Nanobody recognition of a BON domain-containing protein from Ensifer

A surface that mixes hydrocarbon with charge poses two problems at once: a binder must cover the nonpolar groups closely, and it must leave the charged ones either solvated or paired. The site considered here, on a BON domain-containing protein from Ensifer, is such a surface. Its helices present alanine, leucine, isoleucine and cysteine, with serines, carboxylates and an arginine nearby. Every structure below is predicted, and every effect reflects a computed interface score rather than a measurement.

The target sequence, which may be one domain of the protein, is: MVLIAPDGGRPQERSADAAALLASIRCAVSSETTFDTGGLCFRLLGDVVIIEGVLRERDASDTIRRIAEEIAGAERVIVRIGCPLDLPEAK

The starting nanobody is: DVQLVESGGGLVQAGGSLRLSCAASGFDSSTPLLYWGRQAPGKGREWVSGILIRSSATAYASSVKGRFTISRDNAKNTLYLQMNNLKPEDTALYYCARLVYVPSRRSNESYWGQGTQVTVSS

Predicted starting complex, target first:
Amino acid sequence: MVLIAPDGGRPQERSADAAALLASIRCAVSSETTFDTGGLCFRLLGDVVIIEGVLRERDASDTIRRIAEEIAGAERVIVRIGCPLDLPEAK
Amino acid sequence: DVQLVESGGGLVQAGGSLRLSCAASGFDSSTPLLYWGRQAPGKGREWVSGILIRSSATAYASSVKGRFTISRDNAKNTLYLQMNNLKPEDTALYYCARLVYVPSRRSNESYWGQGTQVTVSS
């Protein structure tokens, strides 16, 4: 019986699912884009995937969000990618 | 119900090859991602490789990249893992899994098969 287990407080119990999700997103982003994505960090905060970094590609955020949402589901992805060739991305 | 049935495991010498298969029914819009995981005795589960159903994009753990290849035969609803240049540290129970998003719980959940044993002797 596990009625009182604080499931969100045990990273190991959910780590295989989280690892599968993040690794799949990372590799999908790397495989489905034409630009270098090696500088991106991928993490899960609660049920939201966060993708952060700096890329020299102006249109990277929308492309990366689309790819990640196909895996994680709509409205579960936050992309915070800056481009040094541009002004800070407006959200 | 979704069923995942792994096969193709066995005993192989280091440097050898094996091809694992996973019969996976229910390839529909609710199953965007299939993957292989493994668990060695006394260790936690490790994600190995995954494939997106829609785009066929693939992903690999760094420990197996370049040696393992994931693939899928859409006509047979079968997921494969080609394992080359096997090492003793690849010894594990290998399982295939579906990772699905469950909206009511706002979580991704895995459904695994029973697994198939791979043993690599030195």

Numbering is sequential along each chain and follows no antibody convention. In the starting model, binder L33 and Y35 of CDR1 lie against target S24 and A20, and framework W47 meets target A23. In CDR2, L52 and A59 touch target I71 and C27, while CDR3 reaches target D17, L21, D47 and R76. Each mutant carries substitutions in the binder and is compared with the parent, meaning the best design up to that point.

S110R, in CDR3, is computed to be unfavorable. The serine hydrogen bonds to target D17, whereas the mutant cannot be placed reliably on the target. Although arginine complements a carboxylate in charge, it may be too long for a gap that a hydroxyl already spans.

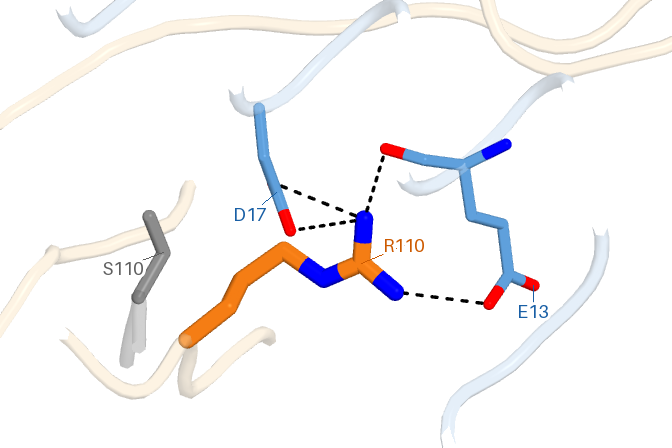
S110R beside target E13 and D17, with the old side chain in gray, the new one in orange and target residues in blue. Dashes in these pictures mark polar contacts in a single prediction; a bond that most other predictions lack is treated as absent in the text.

Y35V, in CDR1, is inferior by the score. Tyrosine covers the methyl group of target A20, and with valine no dependable pose emerges. An alanine projects little from its helix, so the binder probably has to supply the reach and surface that valine lacks.

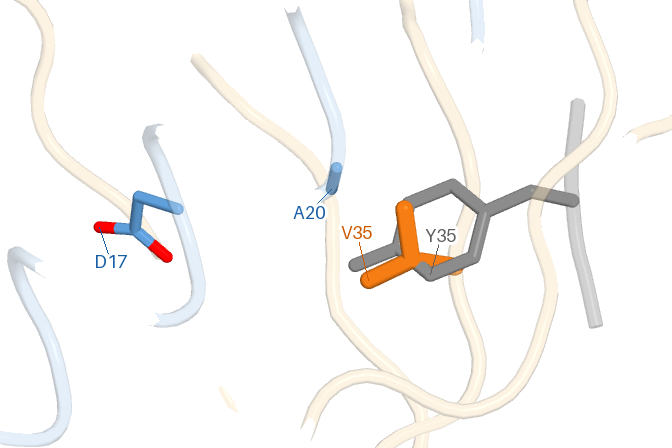
Y35V with target D17 and A20.

The CDR3 substitution L99Y is unfavorable in the calculation. The parent makes a leucine-to-leucine contact with target L21, while the placement of the mutant is uncertain. A longer, rigid phenol may fit poorly where a compact aliphatic group sits.

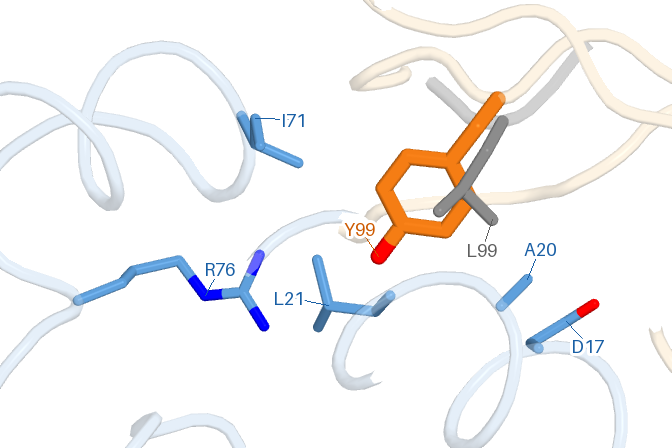
L99Y laid onto the parent's pose, with target D17, A20, L21, I71 and R76.

N108M, in CDR3, gives a mutant that is inferior by the score. Asparagine rests against target L21, a seemingly suitable neighbor for methionine, yet the mutant has no well-defined pose. Added hydrophobicity alone appears insufficient here.

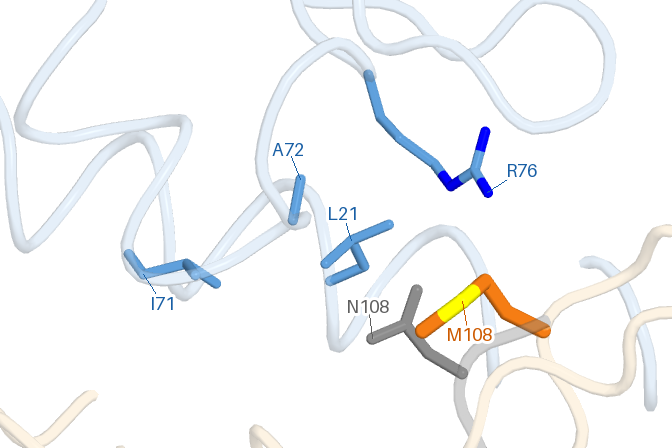
N108M with target L21, I71, A72 and R76.

For Y35M, the computed effect is unfavorable. The tyrosine contact with target A20 gives way to an uncertain model. Methionine reaches farther than valine, so the missing property may be the flat, rigid face of a ring.

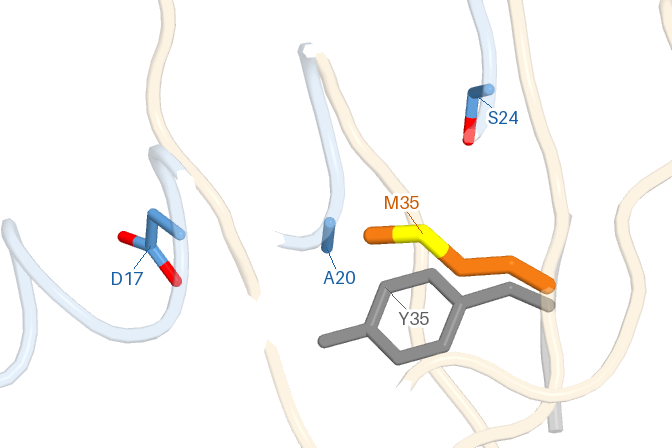
Y35M with target D17, A20 and S24.

L33I, in CDR1, is superior by the score and becomes the parent. Both isomers lie against target S24, but the pose shifts. Binder L52 gains contact with target S24 and A28, and binder R54 forms a salt bridge with target E32. Moving the branch point nearer the backbone apparently reseats the nanobody, so that a substitution in one loop brings new contacts in another.

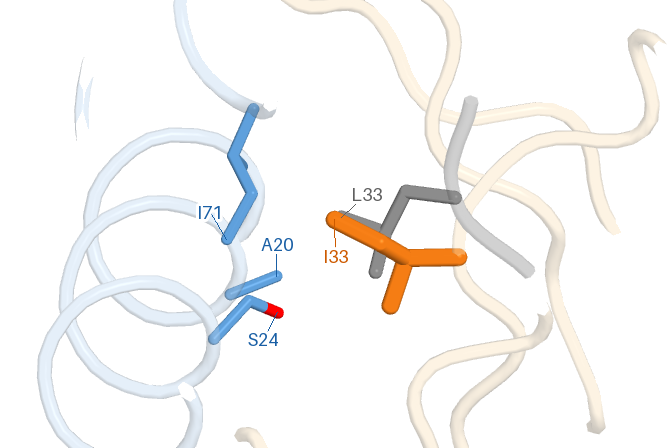
L33I with target A20, S24 and I71.

On this parent, L99R is computed to be unfavorable. Leucine now touches target D17, A20 and L21, and arginine leaves the complex without a reliable arrangement. Any attraction to D17 presumably fails to repay the cost of placing a bulky charge against the nonpolar residues. As with tyrosine, a larger and more polar group serves less well.

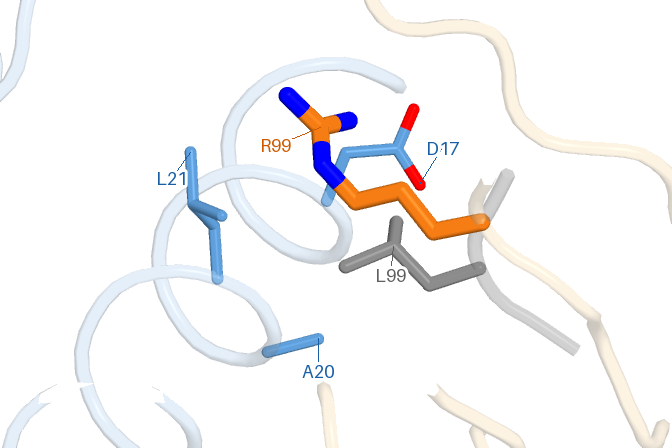
L99R with target D17, A20 and L21.

Y101E, in CDR3, is far inferior by the score. The tyrosine lies along target A72, G73 and R76, whereas the mutant cannot be positioned with confidence. Glutamate could in principle pair with R76, but it gives up a broad ring and is costly to desolvate, which may account for the loss.

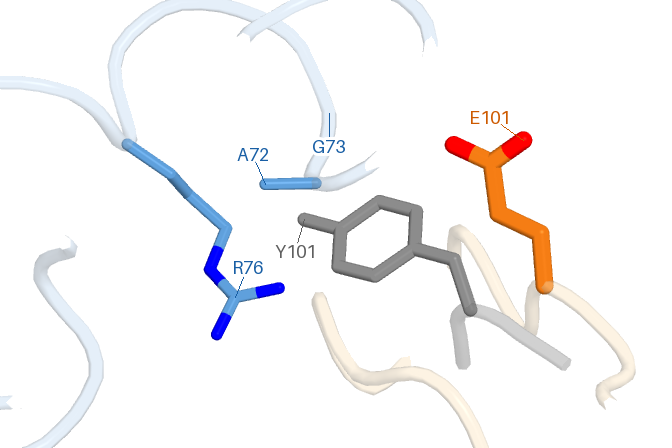
Y101E laid onto the parent's pose, with target A72, G73 and R76.

R106W, in CDR3, leaves the score essentially unchanged. Arginine forms a salt bridge with target D47. Tryptophan instead leans on target R76 and hydrogen bonds to it through the backbone, while binder W112 gains contact with target P6. The two arrangements seem to be of similar value, and the parent keeps R106.

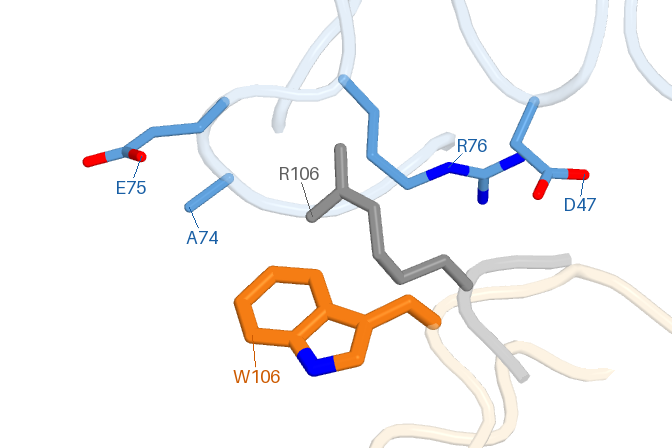
R106W with target D47, A74, E75 and R76.

S30G in CDR1 and N108H in CDR3 are together computed to be favorable, and both are carried forward. Position 30 has no persistent target contact before or after. Histidine keeps the contact with target L21 and trades asparagine's hydrogen bond to target R76 for one to the backbone of target A72. Binder R54, Y101 and R106 lose packing against target E70, G73 and D47, respectively. Unlike methionine, imidazole combines a packing surface with good hydrogen bonding groups, a plausible advantage, but its contribution cannot be separated from that of the glycine.

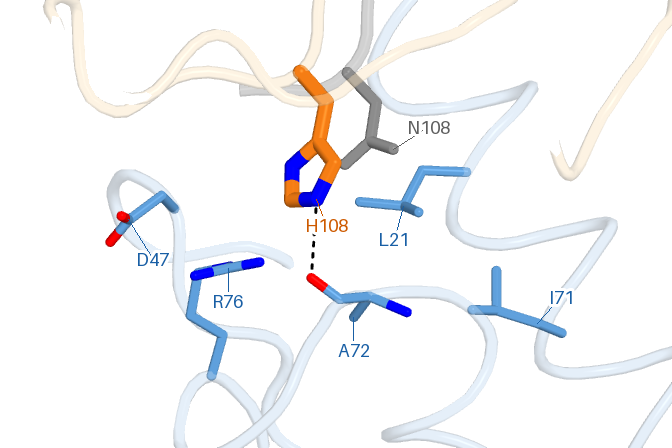
N108H with target L21, D47, I71, A72 and R76.

S56G, in CDR2, is neutral by the score and is not retained. Neither residue engages the target steadily, so the hydroxyl seems to contribute little to recognition.

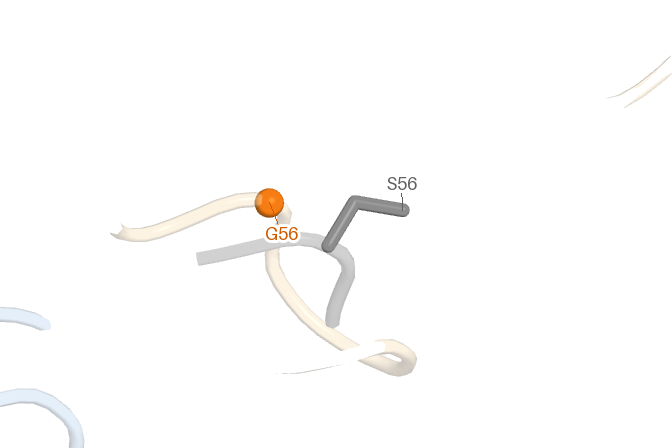
S56G, with no target residue near enough to be drawn.

The pair I33T and E109A scores about level with the parent, which stays as it is. Isoleucine touches target L21, S24 and I71, while threonine confines itself to S24 and adds a hydrogen bond there. In CDR3, alanine gives up only a glancing contact with target D17. The pose shifts, bringing binder P32 onto target I71 and binder H108 onto target D47, but also placing binder R106 near the like charge of target R76. These gains and losses may cancel.

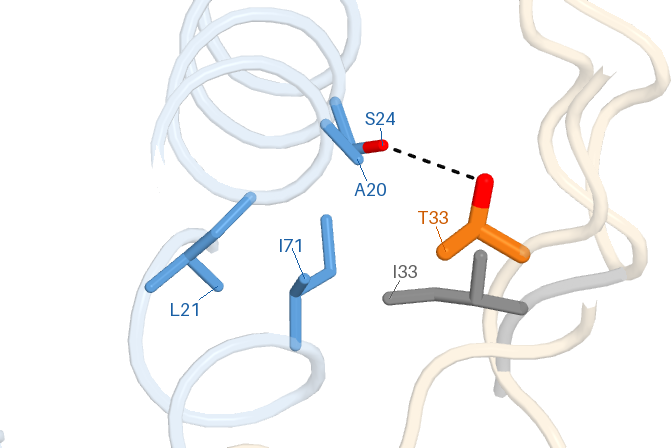
I33T with target A20, L21, S24 and I71.

Y35M, made now on the current parent, is computed to be strongly unfavorable. Tyrosine still covers target A20, and methionine again yields no trustworthy pose. The intervening substitutions have evidently not made a flexible chain an adequate replacement for the ring.

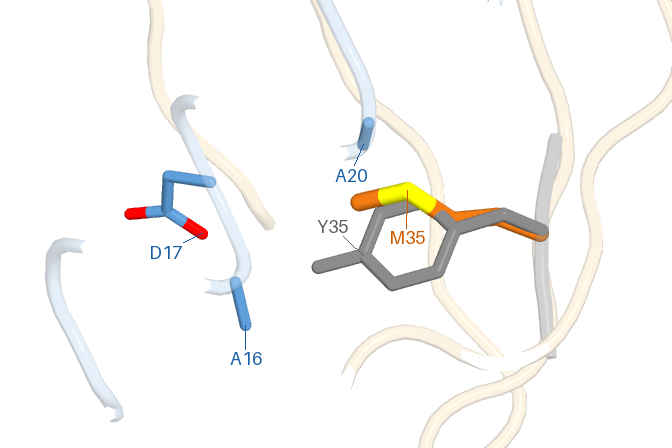
Y35M laid onto the parent's pose, with target A16, D17 and A20.

A59I, in CDR2, is far superior by the score and is carried forward. Alanine touches only target C27, whereas isoleucine spans C27 and A28. As the pose shifts, binder P32 meets target I71, and binder W47 both contacts and hydrogen bonds to target S24. Binder I33 and L52 leave S24, and W47 leaves target A19. The likely explanation is that the larger side chain covers nonpolar helix surface beyond alanine's reach, with the rest of the interface settling around it.

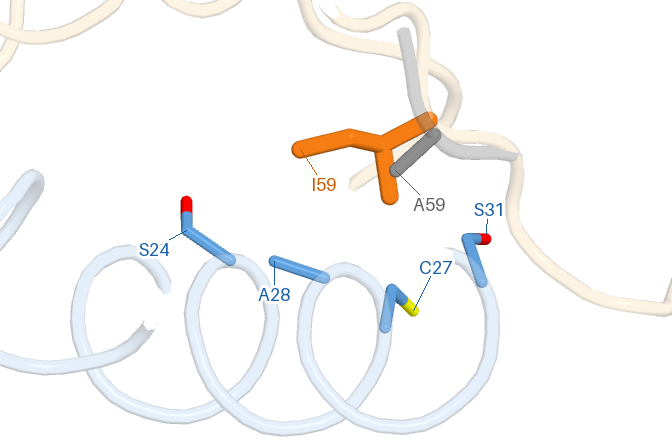
A59I with target S24, C27, A28 and S31, the old binder laid onto the new pose.

P32F in CDR1, combined with S107Y in CDR3, is inferior by the score. Phenylalanine extends proline's contact with target I71 to A72 and G73, and tyrosine rests on target A16, which serine only grazes. Binder H108 moves its hydrogen bond from the backbone of target D47 to that of A72. The added contacts do not explain the decline, and neither substitution can be blamed alone.

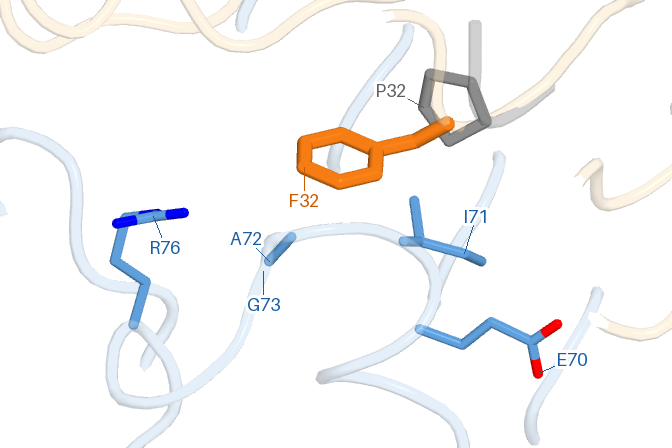
P32F with target E70, I71, A72, G73 and R76.

The CDR2 substitution S55N is strongly unfavorable in the calculation. Serine holds target E70 through both its backbone and its hydroxyl, while asparagine bonds to target S31 in a shifted pose. Binder I33 and L52 return to target S24, and L52 also meets C27, but binder W47 loses its hold on both of those residues. The short serine appears to fit the carboxylate in a way that helps orient the whole nanobody.

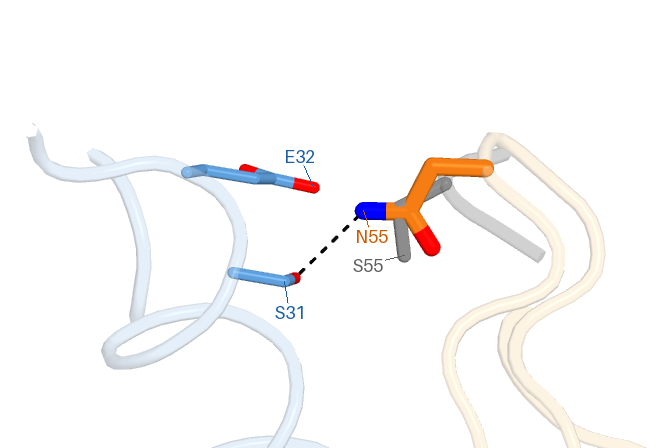
S55N with target S31 and E32, the old binder laid onto the new pose.

T58I, in CDR2, makes no appreciable difference to the score and is not kept. Threonine brushes target S31 and E32, and isoleucine forms a hydrogen bond to S31 through its backbone. That bond uses no side-chain atoms, consistent with a minor role for the side chain here.

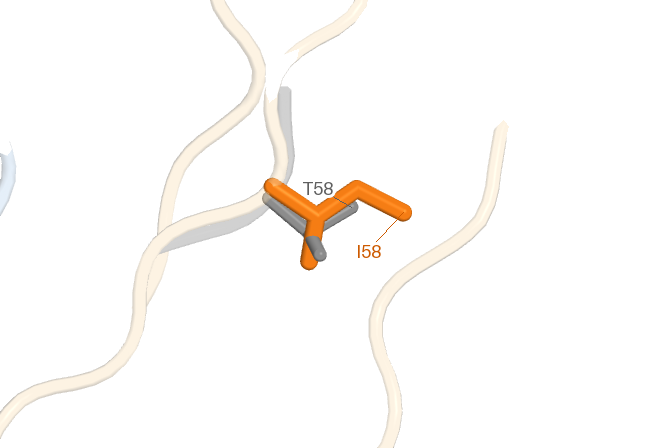
T58I, with no target residue close enough to appear.

A57G in CDR2 with H108W in CDR3 is computed to be unfavorable. Glycine loses a marginal contact with target E32. Tryptophan preserves histidine's contacts with target L21, D47 and A72 and its hydrogen bond to the D47 backbone, but the main-chain hydrogen bond between position 108 and target D17 disappears. The pose shifts, parting binder Y35 from target A20 and binder W112 from target E13. The indole may be too bulky, although the glycine could also contribute.

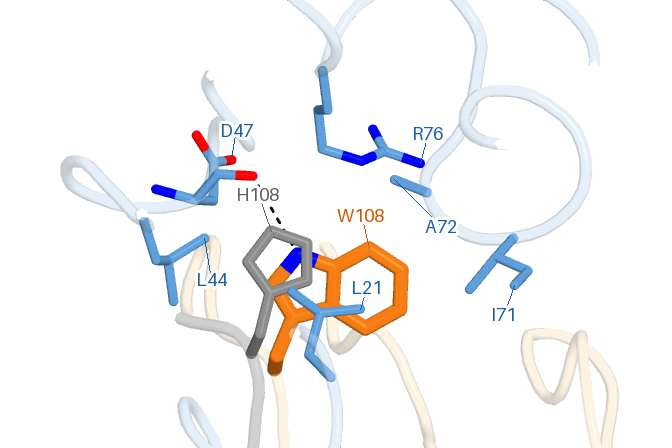
H108W with target L21, L44, D47, I71, A72 and R76.

Y35F is superior by the score and becomes the parent. Tyrosine hydrogen bonds to target D17 and covers A20, whereas phenylalanine only lightly touches target I4, A20 and S24. The new packing lies in the framework: in a shifted pose, binder R45 lies against target I4 and pairs with it backbone to backbone, and binder E46 meets target M1. Binder W112 loses target E13. Keeping the ring, which valine and methionine lack, while removing the hydroxyl may let the nanobody settle against the target's N-terminal segment.

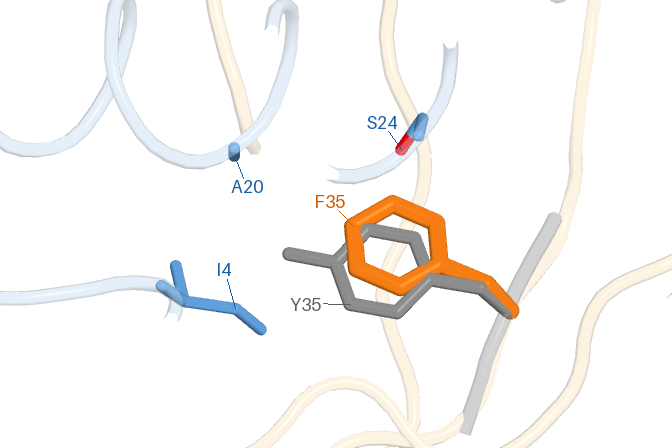
Y35F with target I4, A20 and S24, the old binder laid onto the new pose.

This mutant is the best design overall. It carries S30G, L33I, Y35F, A59I and N108H, is far superior to the starting nanobody by the score, and has a confidently predicted interface.

Its sequence is: DVQLVESGGGLVQAGGSLRLSCAASGFDSGTPILFWGRQAPGKGREWVSGILIRSSATIYASSVKGRFTISRDNAKNTLYLQMNNLKPEDTALYYCARLVYVPSRRSHESYWGQGTQVTVSS

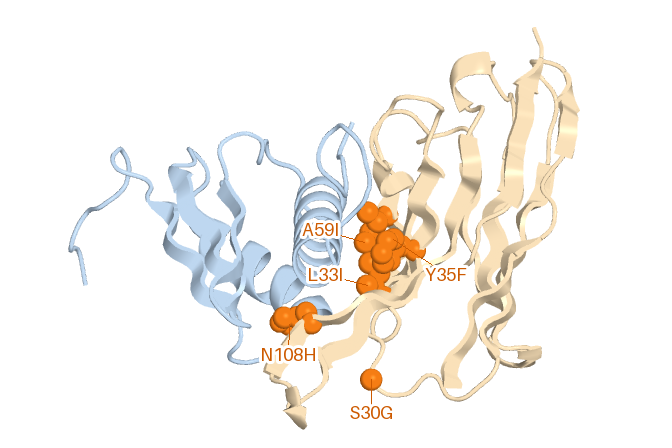
The whole final complex, with the target in pale blue, the binder in pale orange and side chains that differ from the start as orange spheres.

On the target's helices, the predictions favor closely fitted nonpolar side chains: binder I59 across target C27, A28 and S31, binder L99 against target A20 and L21, and binder P32, I33 and L52 around target I71. Position 35 prefers an aromatic ring, with phenylalanine the best of those tried. The framework shares the interface, as binder W47 covers target A23, S24 and C27 and joins R45, E46 and W112 in holding the target's N-terminal segment.

For the polar groups, the predictions favor short hydrogen bond donors, with binder S55 at target E70 and binder S110 at target D17. They also favor rings that both pack and hydrogen bond, with binder Y101 at target D47 and R76, and binder H108 among target L21, D47 and A72. Binder positions 56, 58 and 106 tolerate the substitutions tried. The changes to avoid are lengthening the serines at 55 and 110, removing the ring at 35 or 101, and placing a large polar or charged group at 99. Methionine at 108 is also disfavored, as are larger aromatics at 32, 107 and 108, although the evidence against those aromatics comes only from double mutants.